The starting design was a 93-residue minibinder that laid its first two helices, and the loop joining them, against a largely helical surface. That surface belonged to the target, a bacterial ChlI/MoxR AAA lid domain-containing protein.

Target sequence: MEYITSIVRLTRTWSDLLVGGGIRADISLFLASKARALMEGREFVTPDDVKAMTPPVLRHRIILKPEAEIEGATPDQILQNVLAQVKVPR

Starting design: DSKSFIAIKNKKLLEHALARFDKYVDDVMDELDFDDEDELELLEPLVELVVKKMKKALSKKAKSPEDAAGVAKDVLDDKEVKAAKKEVIKAAQ

Predicted structure:
């Protein structure tokens, strides 16, 4: 799903991040989104599933630059900003 | 409405189960030294089995978020799930 790949790629170039999401981040986000859809009784993943799973999956896979941390930035805030910049498919 | 109330409860149970699921998948990928998207097909049957069992167990047993984490853990210890994990590890070698 290209939406997932776009999110993870953007974390790799985001100015406040020292380390962005790797190859496993794509796969983890895909599988977590699929699991969410299946548990809710759907056979298809929606952009809302991906958005909901982005913080819990990626929070532990990105590292903020020290200067961003000193200024009070958090992983969740950065991930929300990343989500806002990636075009939602439809 | 009662449908909205059930969804909120199920959503909290869902969140706890998905957190446990994500940790499990991460550990499996570490065990495989998984770095290749082509190997995703190996994981999908395991994922579907685990999710099916978690959904069934949660619908029957879980009344609270704490119960959901325990129910999810018991699913991961299930004999069929362990066998499926072994097959994925074997196929990846």
């Amino acid at each position: 799903m290209e939406y997932i790949t776009s999110i993870v790629r953007l974390t790799r170039t985001w100015s406040d991040l020292l380390v962005g999401g790797g190859i496993r981040a794509d796969i983890s986000l895909f599988l977590a989104s699929k699991a969410r859809a299946l548990m809710e009784g759907r056979e298809f993943v929606t952009p809302d599933d991906v958005k909901a799973m982005t913080p819990p999956v990626l929070r532990h896979r990105i590292i903020l630059k020290p200067e961003a941390e000193i200024e009070g930035a958090t992983p969740d805030q950065i991930l929300q900003n990343v989500l806002a910049q990636v075009k939602v498919p439809r | 409405d009662s449908k909205s109330f059930i969804a909120i409860k199920n959503k909290k149970l869902l969140e706890h189960a998905l957190a446990r699921f994500d940790k499990y998948v991460d550990d499996v990928m570490d065990e495989l030294d998984f770095d290749d998207e082509d190997e995703l097909e190996l994981l999908e049957p395991l994922v579907e089995l685990v999710v099916k069992k978690m959904k069934k167990a949660l619908s029957k047993k879980a009344k609270s978020p704490e119960d959901a984490a325990g129910v999810a853990k018991d699913v991961l210890d299930d004999k069929e799930v362990k066998a499926a994990k072994k097959e994925v590890i074997k196929a990846a070698q």

On the binder's first helix, Leu14, Leu18 and Phe21 covered a mostly hydrophobic strip running from target Leu31 through Ala35 to Met39. Val47, Val51, Met54 and Lys55 met the same strip from the second helix. Salt bridges surrounded this core: binder Asp26 paired with target Arg61, binder Asp30 and Asp33 with target Arg24, and binder Glu48 with target Lys34.

All structures and effects described here were computed from predictions of the complex, and none was measured. Each step mutated the best design so far, the incumbent, and was compared with it. Residues belong to the binder unless identified as the target's.

The first step changed Lys52 to Arg and Met54 to Leu, and the variant underperformed in silico. Met54 had rested against target Met39, whereas the shorter, branched leucine made no lasting contact. Position 52 did not engage the target with either side chain. The loss of methionine's reach was a plausible cause, although the two mutations were not tested apart. The starting design remained the incumbent.

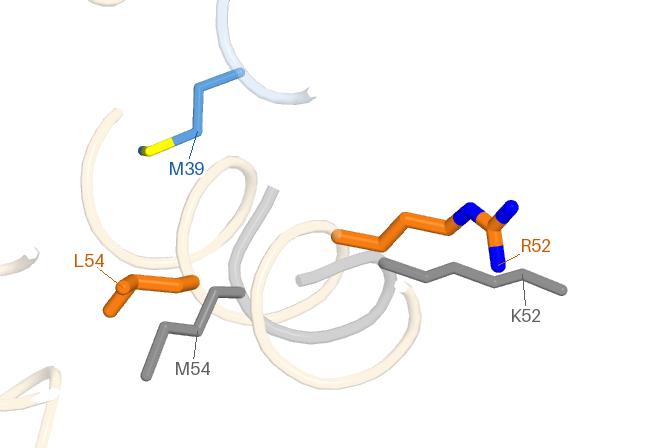
Met54 to Leu and Lys52 to Arg near target Met39, with old side chains in gray, new ones in orange and target residues in blue. Throughout, dashed lines are the polar contacts of just the one model drawn; the description keeps to bonds found in a majority of the models.

Next came Phe21 to Trp and Met29 to Trp, and computed binding went down sharply. Phe21 had covered target Leu31, Ala32 and Ala35. Met29 had lain against target Arg24 and Ile27, with a backbone hydrogen bond to the arginine. The variant could not be placed on the target with confidence, so its new contacts were unknown. Two bulky indole rings may have been more than these sites could hold, and both were discarded.

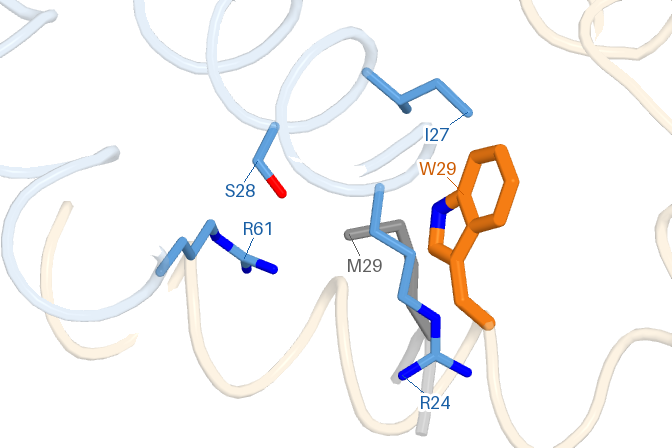
Met29 to Trp, shown with target Arg24, Ile27, Ser28 and Arg61.

The third step combined Val47 to Thr, Val51 to Ala and Lys52 to Arg, and was predicted to stabilize the complex. Threonine, similar in shape to valine, preserved the contact with target Leu31. Ala51 kept target Ala35 but gave up Leu38 and Met39, while Arg52 now reached target Leu38. Elsewhere, Glu44 settled against target Phe30 and Leu31 and Phe34 against target Arg24, though Glu48 lost its salt bridge. A smaller residue at 51 may have let the second helix seat differently, but the credit belonged to the set. All three mutations were carried forward.

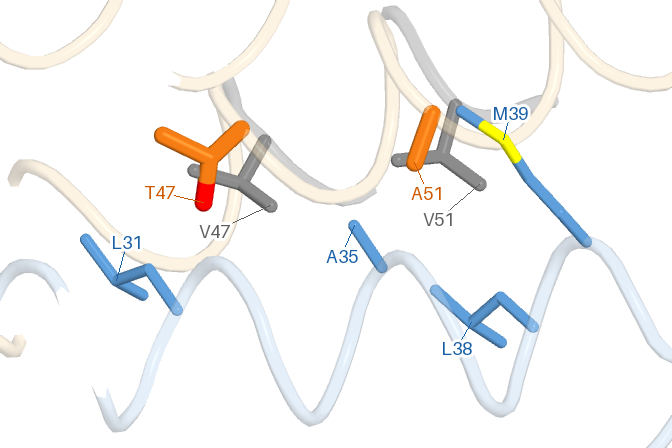
Val51 to Ala and Val47 to Thr, facing target Leu31, Ala35, Leu38 and Met39.

With Asp1 to Ser and Glu41 to Arg, computed binding went up. Neither position, one at the amino terminus and one in the second helix, held a steady contact before or after. The only gain was the backbone hydrogen bond from Met29 to target Arg24, also seen in the starting design. The mutations made the binder less negative, but the contacts did not establish why the pair helped. This variant became the incumbent.

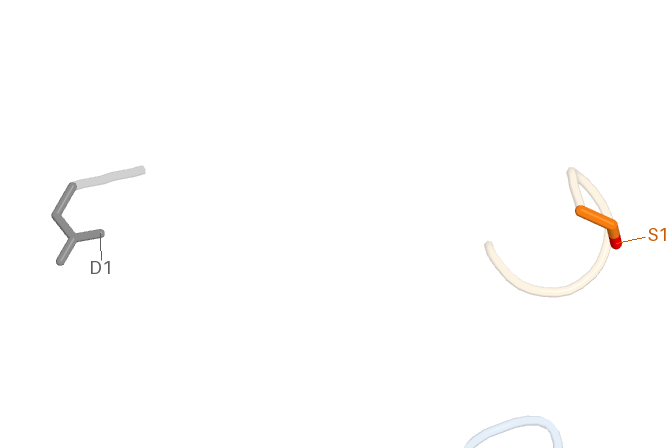
Asp1 to Ser, with the old binder overlaid on the new pose and no target residue near enough to draw.

Changing Leu14 to Gln and Ala51 to Pro was strongly disfavored by the calculation. The polar glutamine still touched target Met39 but no longer Glu40. Proline added target Leu38 to the contact with Ala35, yet it lacks the amide hydrogen that a helix needs and may have distorted this one. Although Asp22 gained a salt bridge to target Arg61, losses were widespread: Phe21 left target Ala32, Leu43 left target Leu31, and Phe34 lost its backbone hydrogen bond to target Arg24. Neither mutation was kept.

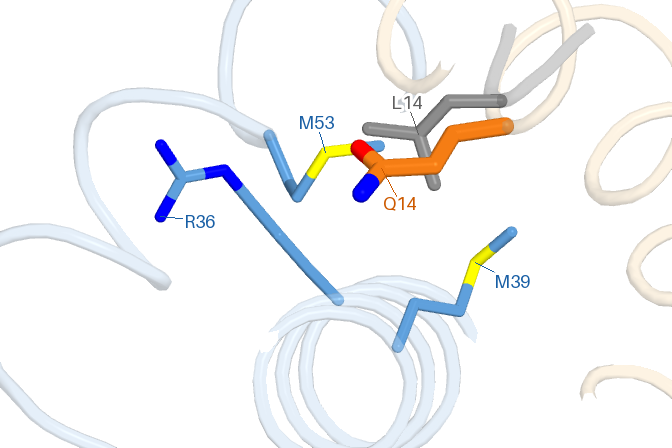
Leu14 to Gln beside target Arg36, Met39 and Met53, with the old binder overlaid on the new pose.

The sixth step made Leu18 to Phe, Glu44 to Arg and Arg52 to Glu, and it underperformed in silico by a wide margin. In the incumbent, Leu18 sat among target Ala35, Arg36, Met39 and Met53. Glu44 formed a salt bridge with target Lys34, and Arg52 formed one with target Glu43. No reliable placement emerged for the variant. The charge reversals would be expected to turn those attractions into repulsions, and phenylalanine may have crowded the leucine's site, but their shares could not be separated. The incumbent stood.

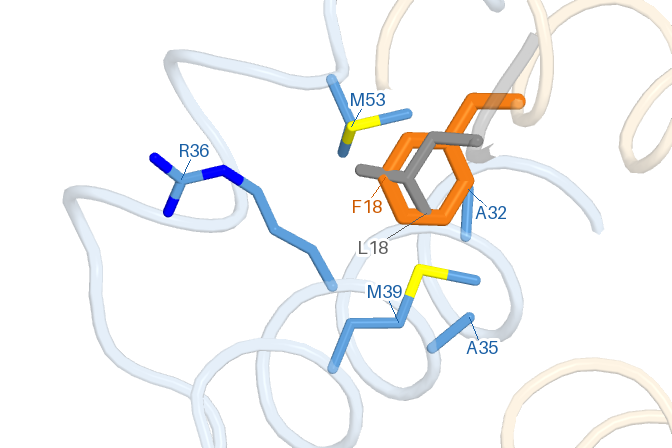
Leu18 to Phe among target Ala32, Ala35, Arg36, Met39 and Met53.

Asp36 to Thr with Glu39 to Gly left computed binding essentially unchanged. The original acids, in the connecting loop and early in the second helix, had no steady partners on the target. Thr36 only grazed target Ile23 and Ile27, and Gly39 only brushed target Ile27. These peripheral positions seemed to contribute little, and the mutations were not retained.

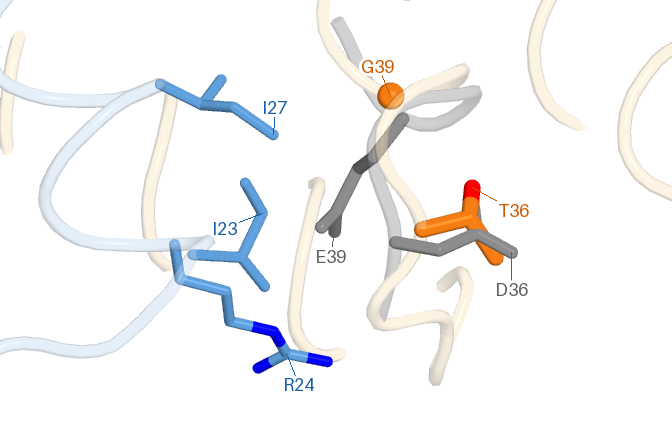
Asp36 to Thr and Glu39 to Gly near target Ile23, Arg24 and Ile27.

The eighth step, Leu14 to Gly and Leu18 to Met, was predicted to destabilize the complex. Without a side chain, position 14 lost its hold on target Met39 and Glu40. Met18 filled much of the leucine's site, trading target Arg36 for Ala32. Ala51 picked up target Leu38, but Met54 slipped off target Met39 and Glu48 came close to the like-charged target Glu43. Thinner cover over target Met39 offered a likely explanation, and both leucines stayed.

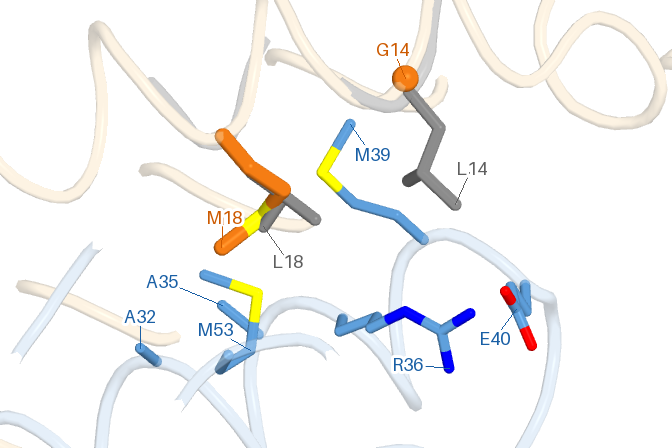
Leu18 to Met and Leu14 to Gly, with target Ala32, Ala35, Arg36, Met39, Glu40 and Met53.

When Met29 to Trp was paired with Lys55 to Glu, computed binding fell steeply. The tryptophan kept the backbone hydrogen bond and packing at target Arg24 and extended to target Ile27 and Ser28. However, Phe34 lost its own backbone bond to that arginine, suggesting that the large ring had disturbed the loop. Glu55 still lay against target Met39, but put a negative charge toward the end of the site that carries target Glu40 and Glu43. Either mutation could have been costly, and both were dropped.

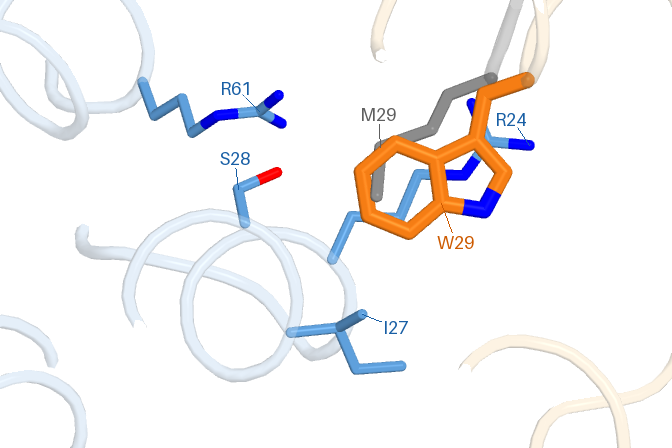
Met29 to Trp alongside target Arg24, Ile27, Ser28 and Arg61.

The tenth step took Leu14 to Gly and Glu37 to Val, and was disfavored by the calculation. Glycine made only a faint contact with target Met39, where leucine had packed against both it and Glu40. Position 37 stayed marginal, with valine skimming target Ile27 as well as Ile23. Glu48 again approached target Glu43. The shared outcome of the two Gly14 variants pointed to the leucine's importance, though neither isolated it. The incumbent was unchanged.

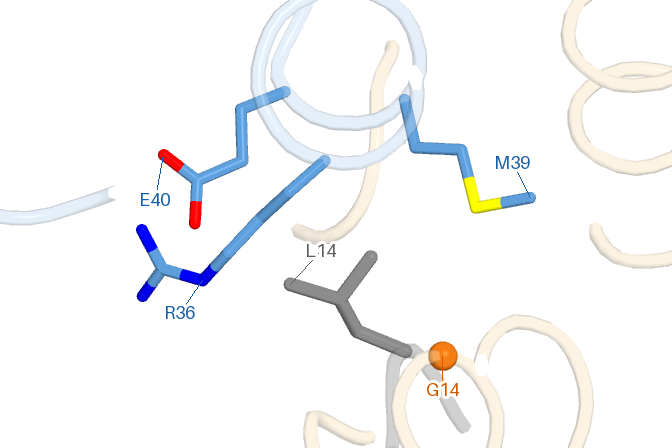
Leu14 to Gly near target Arg36, Met39 and Glu40.

Phe21 to Trp together with Asp22 to Ala was predicted to destabilize the complex severely. Trp21 kept target Ala32 and Ala35 but lost Leu31. Ala22 packed against target Val57, which the aspartate had hardly touched. Asp26 and Met29 gained contacts with target Ser28, and Thr47 with target Ala35. These shifts suggested an interface rearranging around an oversized ring, and showed that added contacts need not mean a better fit. The variant was set aside.

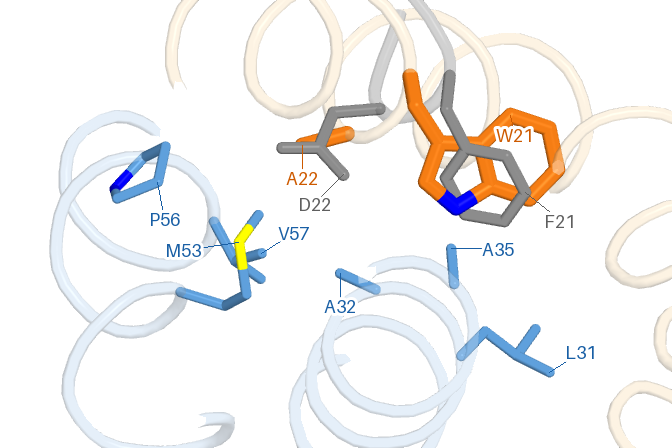
Phe21 to Trp and Asp22 to Ala, with target Leu31, Ala32, Ala35, Met53, Pro56 and Val57.

The twelfth step introduced Phe34 to His and Gly70 to Ala, and outperformed the incumbent in silico. Histidine preserved the loop's backbone hydrogen bond to target Arg24, an interaction that does not require a particular side chain, and Met29 gained packing against target Ser28. Position 70, in the third helix, stayed clear of the target. Alanine generally supports a helix better than glycine, and a more polar ring may have suited the loop, but both explanations were inferences. The pair was carried forward.

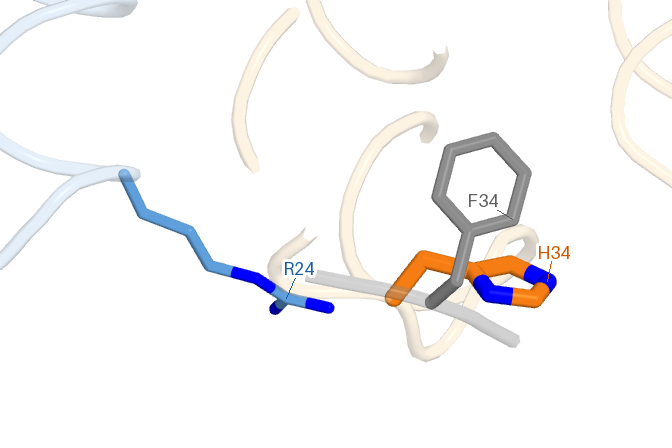
Phe34 to His next to target Arg24.

Computed binding went down with Asn10 to Arg and Asp27 to Gly. Neither position engaged the target in either form, so any effect was probably indirect. Ile8 lost its packing on target Met39, and Arg52 left target Leu38 as Glu48 and Ala51 moved onto it. Arg10 may have shifted the amino-terminal loop, or Gly27 may have loosened the first helix. Neither was adopted.

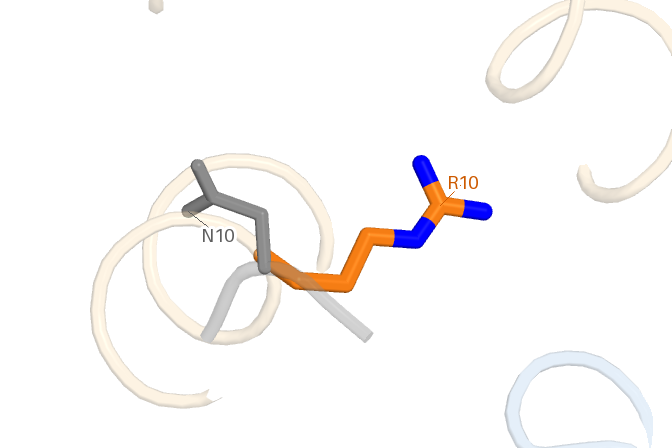
Asn10 to Arg, with no target residue close enough to appear.

In the fourteenth step, Ala17 to Leu and Phe21 to Trp, the variant underperformed heavily in silico. Locally it looked reasonable: Leu17 packed on target Met39, which alanine had only brushed, and Trp21 kept the phenylalanine's partners. Glu48 also gained packing on target Lys34. Yet Ile8 lost target Met39, and His34 lost its backbone bond to target Arg24. Extra bulk in the middle may have unsettled both ends of the interface, and the incumbent stayed in place.

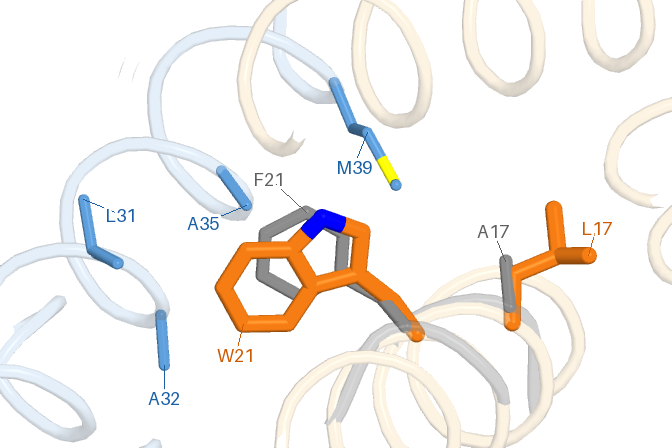
Phe21 to Trp and Ala17 to Leu against target Leu31, Ala32, Ala35 and Met39.

The calculation favored the next pair, Leu58 to Val and Lys86 to Arg. These conservative mutations lay in the second and fourth helices, with no steady target contact before or after. The interface offered no explanation for the gain, which may have reflected a change within the binder. Both joined the incumbent.

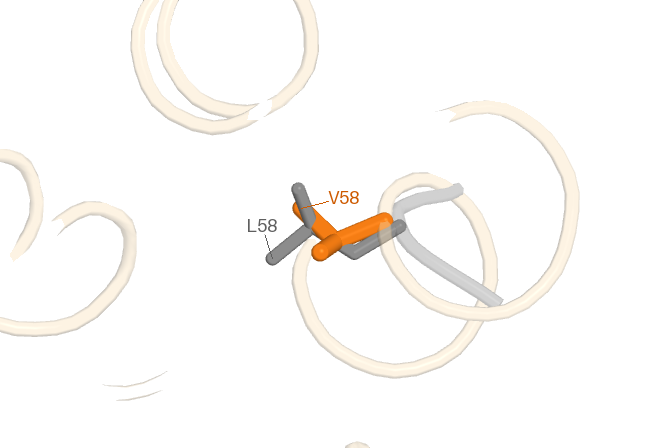
Leu58 to Val, too far from the target for any of its residues to be drawn.

Ala57 to Lys and Ala84 to Met made no appreciable difference to computed binding. These positions also lay in the second and fourth helices, and even the longer side chains found no lasting partner on the target. The alanines were retained.

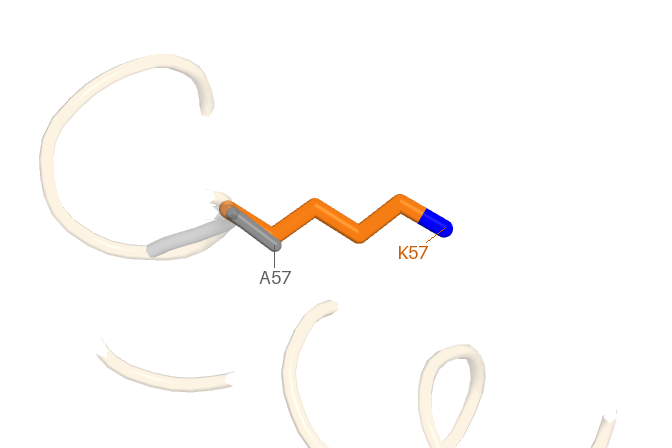
Ala57 to Lys, with no target residue within drawing range.

The best design overall was therefore the one from the fifteenth step, which far outperformed the starting design in silico and had a confidently predicted interface. It carried Asp1 to Ser, Phe34 to His, Glu41 to Arg, Val47 to Thr, Val51 to Ala, Lys52 to Arg, Leu58 to Val, Gly70 to Ala and Lys86 to Arg.

Final design: SSKSFIAIKNKKLLEHALARFDKYVDDVMDELDHDDEDELRLLEPLTELVARKMKKAVSKKAKSPEDAAAVAKDVLDDKEVKAAKREVIKAAQ

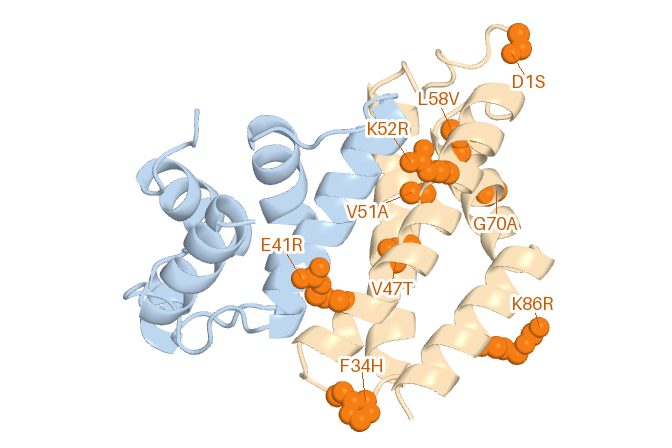
The whole final complex, with the target in pale blue, the binder in pale orange and side chains that differ from the start as orange spheres.

For this target, the predictions favored a close hydrophobic fit along its Leu31, Ala35 and Met39. Binder Leu14, Leu18 and Phe21 supplied that fit from the first helix, with Ile8 and Met54 helping to enclose target Met39. On the second helix, the favored combination was a small Ala51 with Thr47 and a long, positive Arg52 that reached target Leu38 and Glu43.

Around that core, the predictions favored complementary charge: binder Asp26 for target Arg61, Glu44 or Glu48 near target Lys34, and Asp30 and Asp35 for target Arg24. That arginine was also held by backbone hydrogen bonds from Met29, Leu32 and His34, so the loop's shape appeared worth preserving.

Designs fared worse in the calculation when they included tryptophan at 21 or 29, glycine or glutamine at 14, a replacement for Leu18 or Met54, proline at 51, glycine at 27, or reversed charges at 44, 52 or 55. Each came with other mutations, so these were warnings rather than isolated effects. Overall, the predictions favored keeping the first helix's hydrophobic anchors at their original size and making modest changes around them.